A nanobody for a helical site on an ECF sigma factor

A surface that mixes charged and oily side chains asks two things of a binder. It must cover the nonpolar patches, and it must offer partners to any polar groups it shields from water. The helices at this site pose that problem, with acidic residues, glutamines and a lysine lying among aromatic and aliphatic side chains. They belong to an RNA polymerase sigma-24 subunit of the ECF subfamily, from Natranaerobiales.

Target sequence: MIAAKGVQTKLTTEIQVQKAVKGDEDSFVNLIQSRKEKMYRIAFSYVKNKEDALDVVQEVTYKVYISIDKLKQPEYFDTWLVKITINTAVNYIKSNNKYVYMEANKEVRDSRYNKDEIVEMMDLNNALDNLEQKNKEIIILKSFEDLKFKEISEILGYPLNTVKTNFYRGLKKIKDNLEGGYNSEG

Starting binder, a 122-residue nanobody: QVQLQESGGGLVQAGGSLRLSCAASGTSEKIFAMGWYRQAPGKEREFVATIALLGDTYYADSVKGRFTISRDNAKNTVYLQMNSLKPEDTAVYYCAVGLGPRYRRESDYDYWGQGTQVTVSS

Every structure and binding verdict here comes from computation, not experiment. Numbering runs sequentially along each chain and follows no antibody scheme. Each step modifies the parent, the best design so far, in its binding loops, CDR1 to CDR3.

Step 1. The replacements are Lys30 to Arg in CDR1 and Arg105 to Tyr in CDR3. Lys30 rests against target Tyr65, while Arg105 only grazes target Val100, Tyr101 and Met102. The predicted change in binding is a large increase, and this becomes the parent. Arg30 keeps the tyrosine contact and adds a salt bridge to target Glu25, while Tyr105 finds no lasting partner. Among other shifts, the backbone of binder Leu53 gains a hydrogen bond to target Gln58. The new polar contacts plausibly help, though neither replacement can be credited alone.

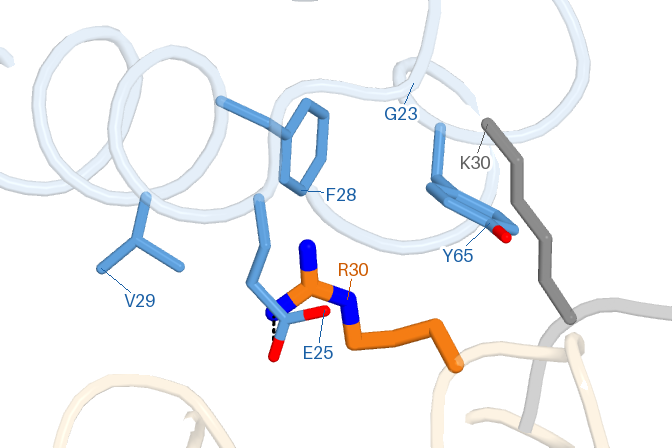
Lys30 to Arg, with the old side chain gray, the new one orange, and target residues including Glu25 and Tyr65 blue. Throughout, dashed lines are the polar contacts of just the one model drawn; the description keeps to bonds found in a majority of the models.

Step 2. Arg30 to Val comes with Gly100 to Lys in CDR3. Arg30 touches target Glu25 and Tyr65, and Gly100 brushes target Tyr62. As a binder, the variant is expected to be far inferior to the parent. It cannot be placed reliably on the target. Valine cannot form a salt bridge, and lysine may crowd a spot that suits glycine.

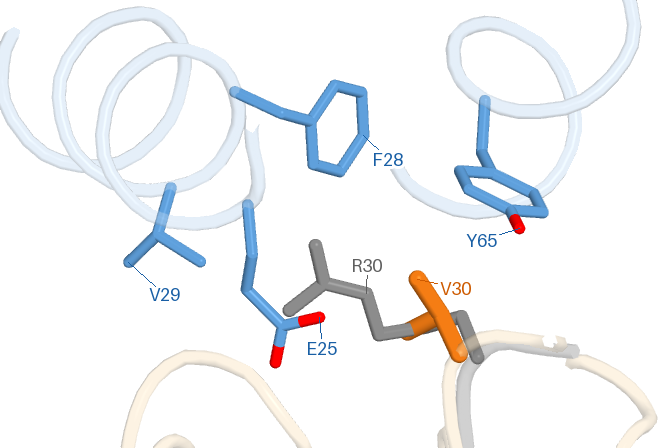
Arg30 to Val, overlaid on the parent's pose near target Glu25 and Tyr65.

Step 3. CDR2 receives Ala52 to Leu and Asp56 to Asn. Ala52 grazes target Gln58, while Asp56 forms a salt bridge with target Lys36 and leans on target Leu54. The model says the pair greatly weakens the interface. Asn56 keeps only a hydrogen bond to the lysine, and Leu52 gains nothing. The binder shifts, losing contacts with target Gln58 and Asp52. Lost charge or added bulk could be responsible.

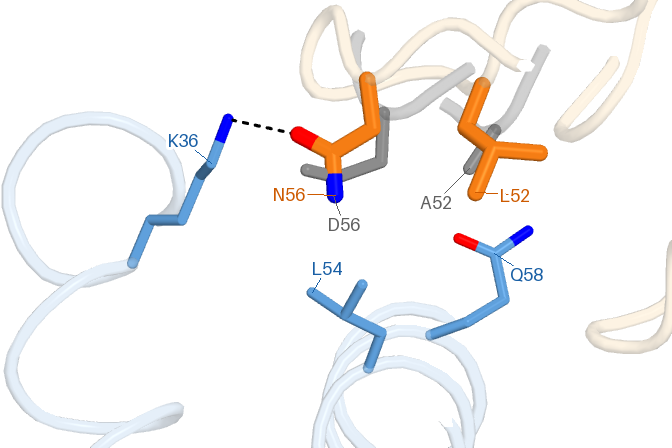
Asp56 to Asn and Ala52 to Leu beside target Lys36, Leu54 and Gln58.

Step 4. Glu29 to Ser in CDR1 joins Leu99 to Phe and Arg102 to Gly in CDR3. Glu29 and Leu99 skim target Tyr65 and Tyr62 respectively, and Arg102 has no consistent partner. Computed binding increases, and all three carry forward. The new residues are just as peripheral, and the pose shifts, shedding some packing against target Glu25 and Gln58. The contacts do not explain the gain.

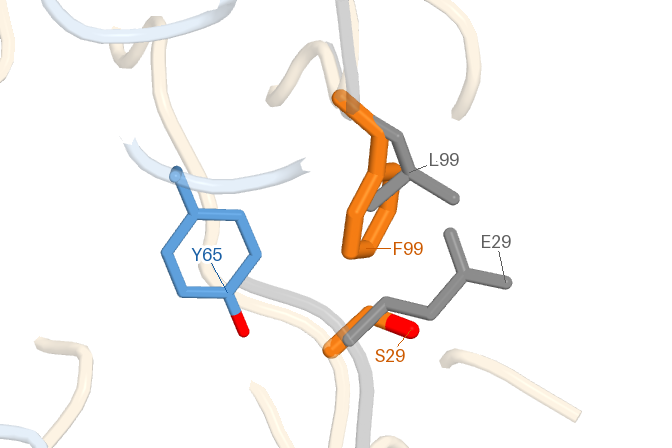
Leu99 to Phe and Glu29 to Ser, shown with target Tyr65.

Step 5. Each loop takes a replacement: Phe32 to Met, Leu54 to Asp and Arg104 to Gly. Phe32 lies against target Thr61, Tyr62 and Tyr65, and binder Leu54 against target Ile32, Gln33 and Lys36. Arg104 forms salt bridges with target Glu51, Asp52 and Asp55. In predicted binding, the result falls far below the parent. No dependable pose emerges. Losing an aromatic ring, charging a nonpolar contact and removing the acids' partner could each be costly.

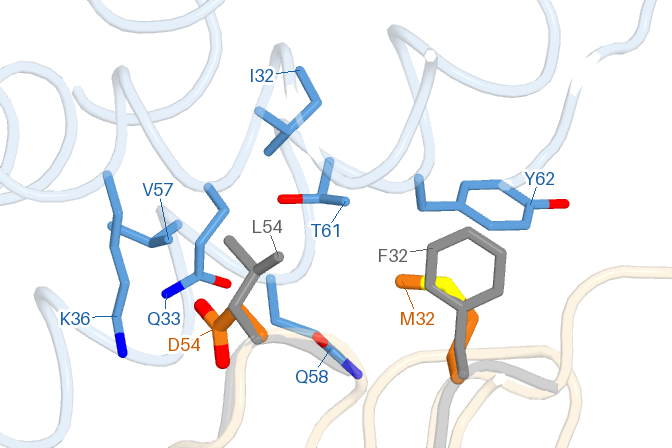
Leu54 to Asp and Phe32 to Met, overlaid on the parent's pose near target Ile32, Lys36, Thr61 and Tyr62.

Step 6. Ser29 to Val accompanies Ala52 to Leu and Leu53 to Ile in CDR2. Ser29 brushes target Tyr65, and Ala52 brushes target Gln58, to which the Leu53 backbone hydrogen-bonds. Modelling indicates a much weaker interface. In a shifted pose, Ile53 trades that bond for packing on target Thr61, and salt bridges to target Glu25 and Asp52 disappear. Val29 and Leu52 add no contacts. Extra bulk or altered branching may keep CDR2 from seating as before.

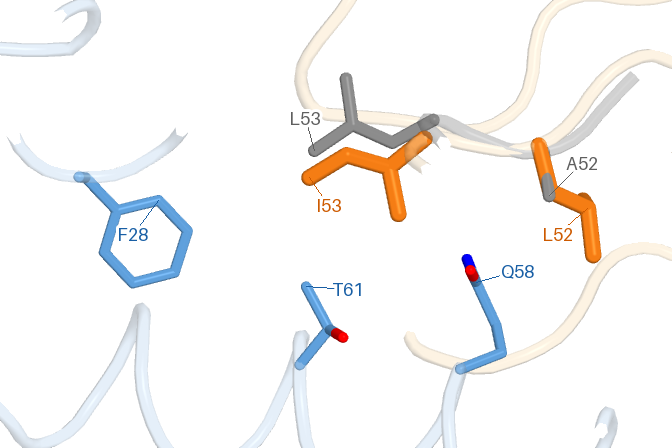
Leu53 to Ile and Ala52 to Leu near target Phe28, Gln58 and Thr61, with the parent overlaid on the new pose.

Step 7. The replacements are Ser29 to Thr, Ala52 to Ser and, in CDR3, Tyr103 to Gly. Ser29 skims target Tyr65, while Tyr103 presses on target Gln58 and Ala52 only just reaches it. The predicted change in binding is a decrease. Ser52 hydrogen-bonds to that glutamine, but the backbones of binder Phe32 and Leu53 no longer do, and Thr29 and Gly103 make no lasting contact. A new hydrogen bond may be a poor trade when existing bonds and ring packing go.

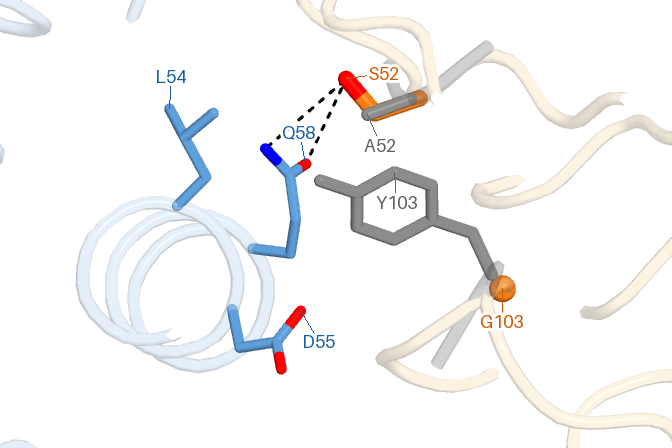
Tyr103 to Gly and Ala52 to Ser beside target Leu54, Asp55 and Gln58.

Step 8. Arg30 to Phe, Ala52 to Gln and Pro101 to Tyr arrive together. Arg30 engages target Glu25 and Tyr65, Ala52 grazes target Gln58, and Pro101 in CDR3 nestles against target Glu59 and Tyr62. For binding the target, this design is predicted to be far inferior to the parent. Its placement is uncertain. Phenylalanine cannot pair with an acid, and the other newcomers may be too large for their sites.

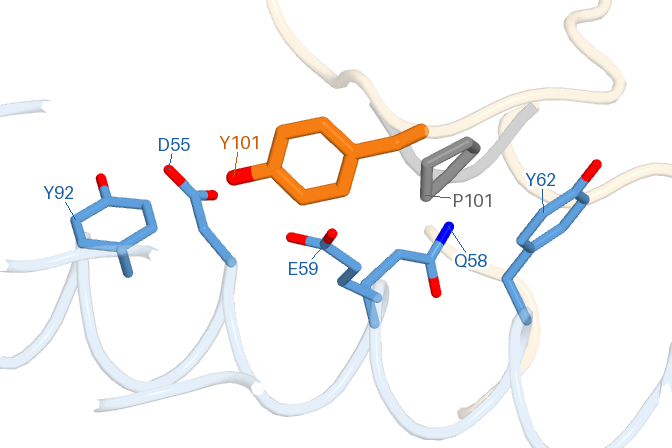
Pro101 to Tyr, overlaid on the parent's pose near target Glu59, Tyr62 and Tyr92.

Step 9. CDR3 takes Pro101 to Thr and Tyr103 to Ala. The proline sits against target Glu59 and Tyr62, and the tyrosine covers target Gln58. The model says these replacements sharply weaken the interface. It finds no convincing pose. Proline restrains a backbone and tyrosine offers a broad face, so the loop probably loses both stiffness and packing.

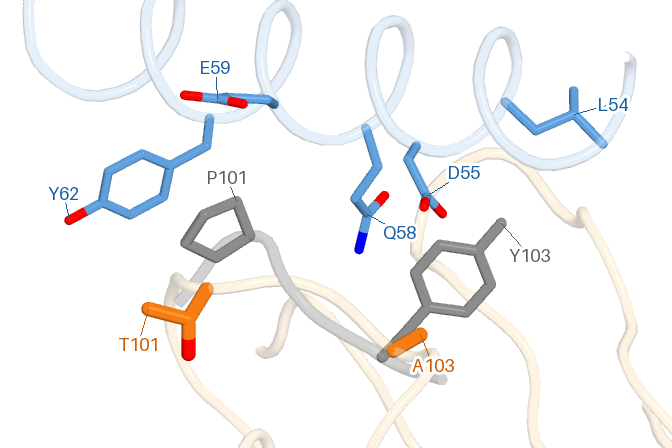
Pro101 to Thr and Tyr103 to Ala, overlaid on the parent's pose near target Gln58, Glu59 and Tyr62.

Step 10. The same loop receives Phe99 to Arg, Pro101 to Ala and Tyr103 to Arg. Phe99 brushes target Tyr62, Pro101 meets target Glu59 and Tyr62, and Tyr103 meets target Gln58. Computed binding drops steeply. Arg99 now engages target Tyr62, Ala101 retains target Glu59, and Arg103 rests on target Asp55. However, the salt bridge to target Glu25 and the backbone bonds to target Gln58 vanish, which probably outweighs the gains.

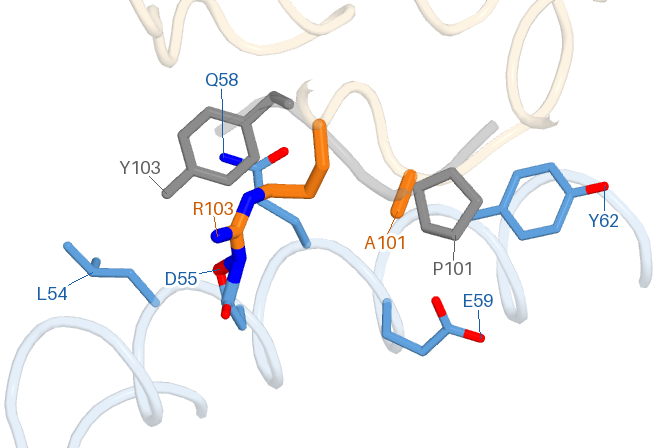
Pro101 to Ala and Tyr103 to Arg beside target Asp55, Gln58, Glu59 and Tyr62.

Step 11. Three aromatic residues change: Phe32 to Gly, Phe99 to Trp and Tyr103 to His. Phe32 contacts target Gln58, Thr61, Tyr62 and Tyr65, Phe99 skims target Tyr62, and Tyr103 leans on target Gln58. The resulting binder is expected to fall well short of the parent. With no trustworthy pose the cause is uncertain, though removing the whole Phe32 side chain likely leaves a gap.

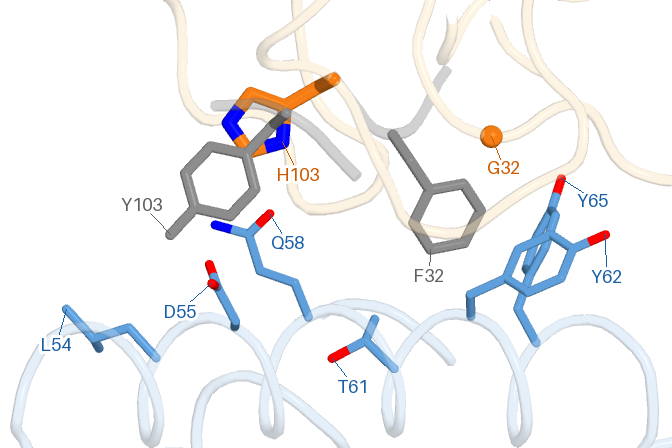
Phe32 to Gly and Tyr103 to His beside target Gln58, Thr61, Tyr62 and Tyr65.

Step 12. CDR2 takes Leu54 to Phe and Tyr58 to Phe. Binder Leu54 fits against target Ile32, Gln33 and Lys36, and binder Tyr58 touches target Glu51. Modelling points to a greatly weakened interface. The pose shifts, with Phe54 settling among target Phe28, Val29, Thr61 and Tyr65, while Phe58 loses steady contact. Binder Asp56 gains a hydrogen bond to target Gln58, but the backbone bonds to it break. The larger ring may draw the loop out of register.

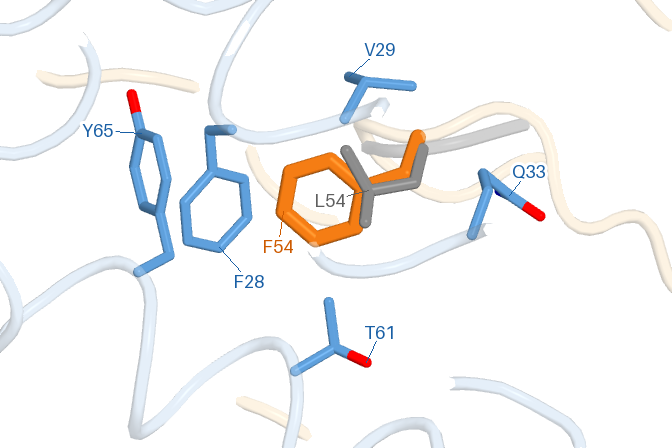
Leu54 to Phe near target Phe28, Val29, Thr61 and Tyr65, with the parent overlaid on the new pose.

Step 13. Pro101 to Tyr is paired with Arg104 to Lys. Pro101 adjoins target Glu59 and Tyr62, and Arg104 pairs with target Glu51, Asp52 and Asp55. The predicted effect on binding is a large decrease. No reliable pose is found. Lysine keeps the charge but lacks arginine's broad guanidinium group for spanning several acids, although the bulky tyrosine could equally be the cause.

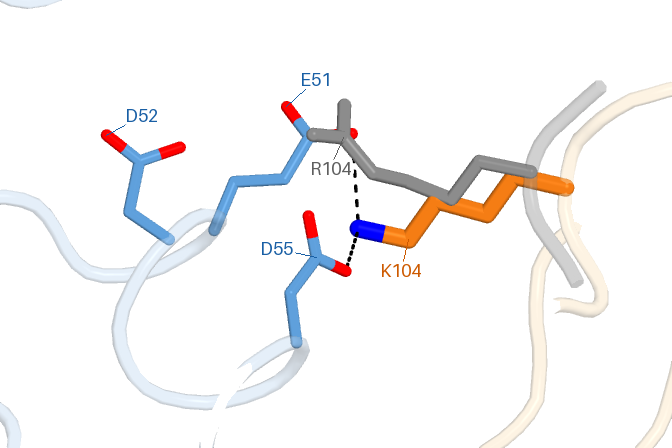
Arg104 to Lys beside target Glu51, Asp52 and Asp55.

Step 14. CDR3 receives Gly100 to Asp, Tyr103 to Asp and Arg104 to Gly. Gly100 grazes target Tyr62, Tyr103 covers target Gln58, and Arg104 holds the target's acidic cluster. In modelled binding, the variant is far inferior to the parent. Its position is unresolved. Adding negative charges while removing a positive one probably makes the loop repel this acidic helix.

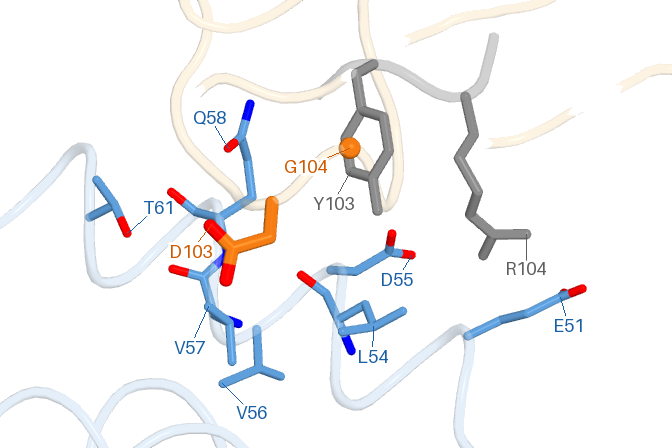
Arg104 to Gly and Tyr103 to Asp, overlaid on the parent's pose near target Glu51, Asp55 and Gln58.

Step 15. The replacements are Phe32 to Ala, Leu53 to Phe and Tyr58 to Trp. Phe32 lies on target Thr61, Tyr62 and Tyr65 and, like Leu53, bonds through its backbone to target Gln58. Binder Tyr58 touches target Glu51. The model says the set severely weakens the interface. It yields no clear pose, perhaps because CDR1 loses packing while CDR2 becomes crowded.

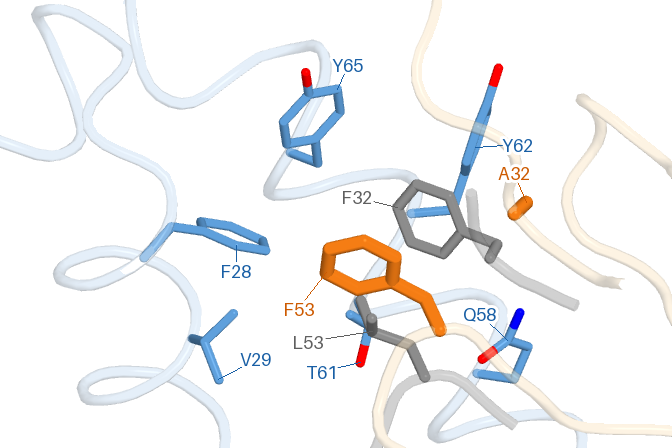
Phe32 to Ala and Leu53 to Phe beside target Phe28, Gln58, Thr61, Tyr62 and Tyr65.

Step 16. CDR1 takes Arg30 to Lys and Ala33 to Gly. Arg30 pairs with target Glu25 and rests on target Tyr65, while Ala33 skims target Gln58. The predicted change in binding is an increase, and both replacements are kept. Lys30 preserves the salt bridge and tyrosine contact and also packs against the glutamate, while binder Ala52 now sits against target Gln58. Dropping a methyl group may let the loops settle closer, but the two replacements are not tested separately.

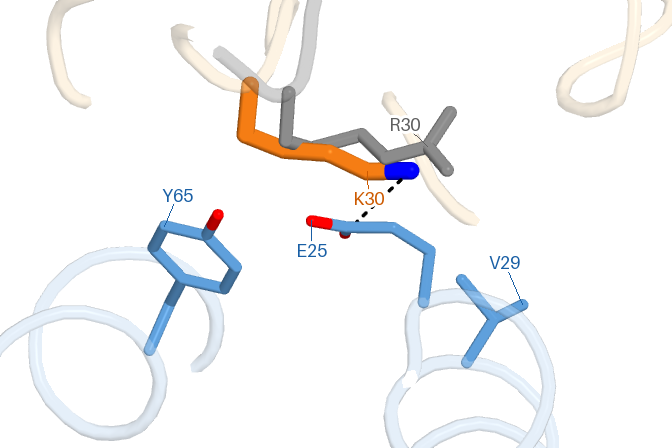
Arg30 to Lys beside target Glu25, Val29 and Tyr65.

The best design overall comes from step 16: QVQLQESGGGLVQAGGSLRLSCAASGTSSKIFGMGWYRQAPGKEREFVATIALLGDTYYADSVKGRFTISRDNAKNTVYLQMNSLKPEDTAVYYCAVGFGPGYRYESDYDYWGQGTQVTVSS

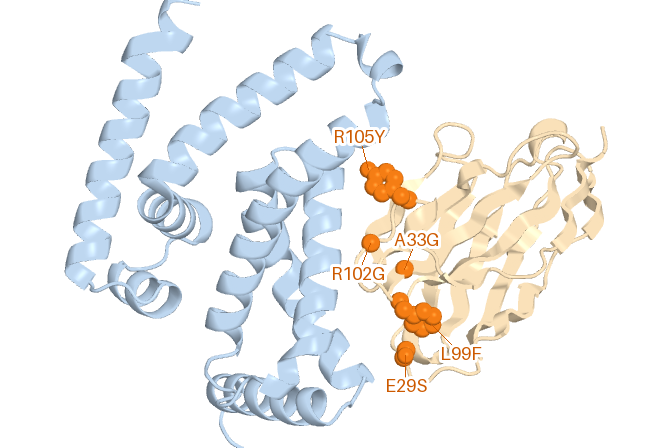
The final complex, with the target pale blue, the binder pale orange and side chains that differ from the start as orange spheres.

This design has a confidently modelled interface and is predicted to bind far better than the start. It carries Glu29 to Ser, Ala33 to Gly, Leu99 to Phe, Arg102 to Gly and Arg105 to Tyr, with position 30 back at lysine. None of those five makes substantial target contact, so their benefit is probably indirect.

What does this target want? Because replacements always come in groups, preferences at single positions are inferences. The predictions favor a binder with matching charges: Lys or Arg at 30 for target Glu25, Asp56 for target Lys36, and Arg104 for target Glu51, Asp52 and Asp55. For packing, they favor aromatic Phe32 against target Thr61, Tyr62 and Tyr65, aliphatic Leu54 by target Ile32, compact Pro101 against target Glu59 and Tyr62, and Tyr58 beside target Glu51. At the center, target Gln58 is held by the backbones of binder Phe32 and Leu53 and flanked by small Ala52 and the ring of Tyr103. The predictions disfavor added bulk at binder positions 52 to 54, acids in CDR3 facing the acidic helix, and removal of the rings at 32, 101 and 103.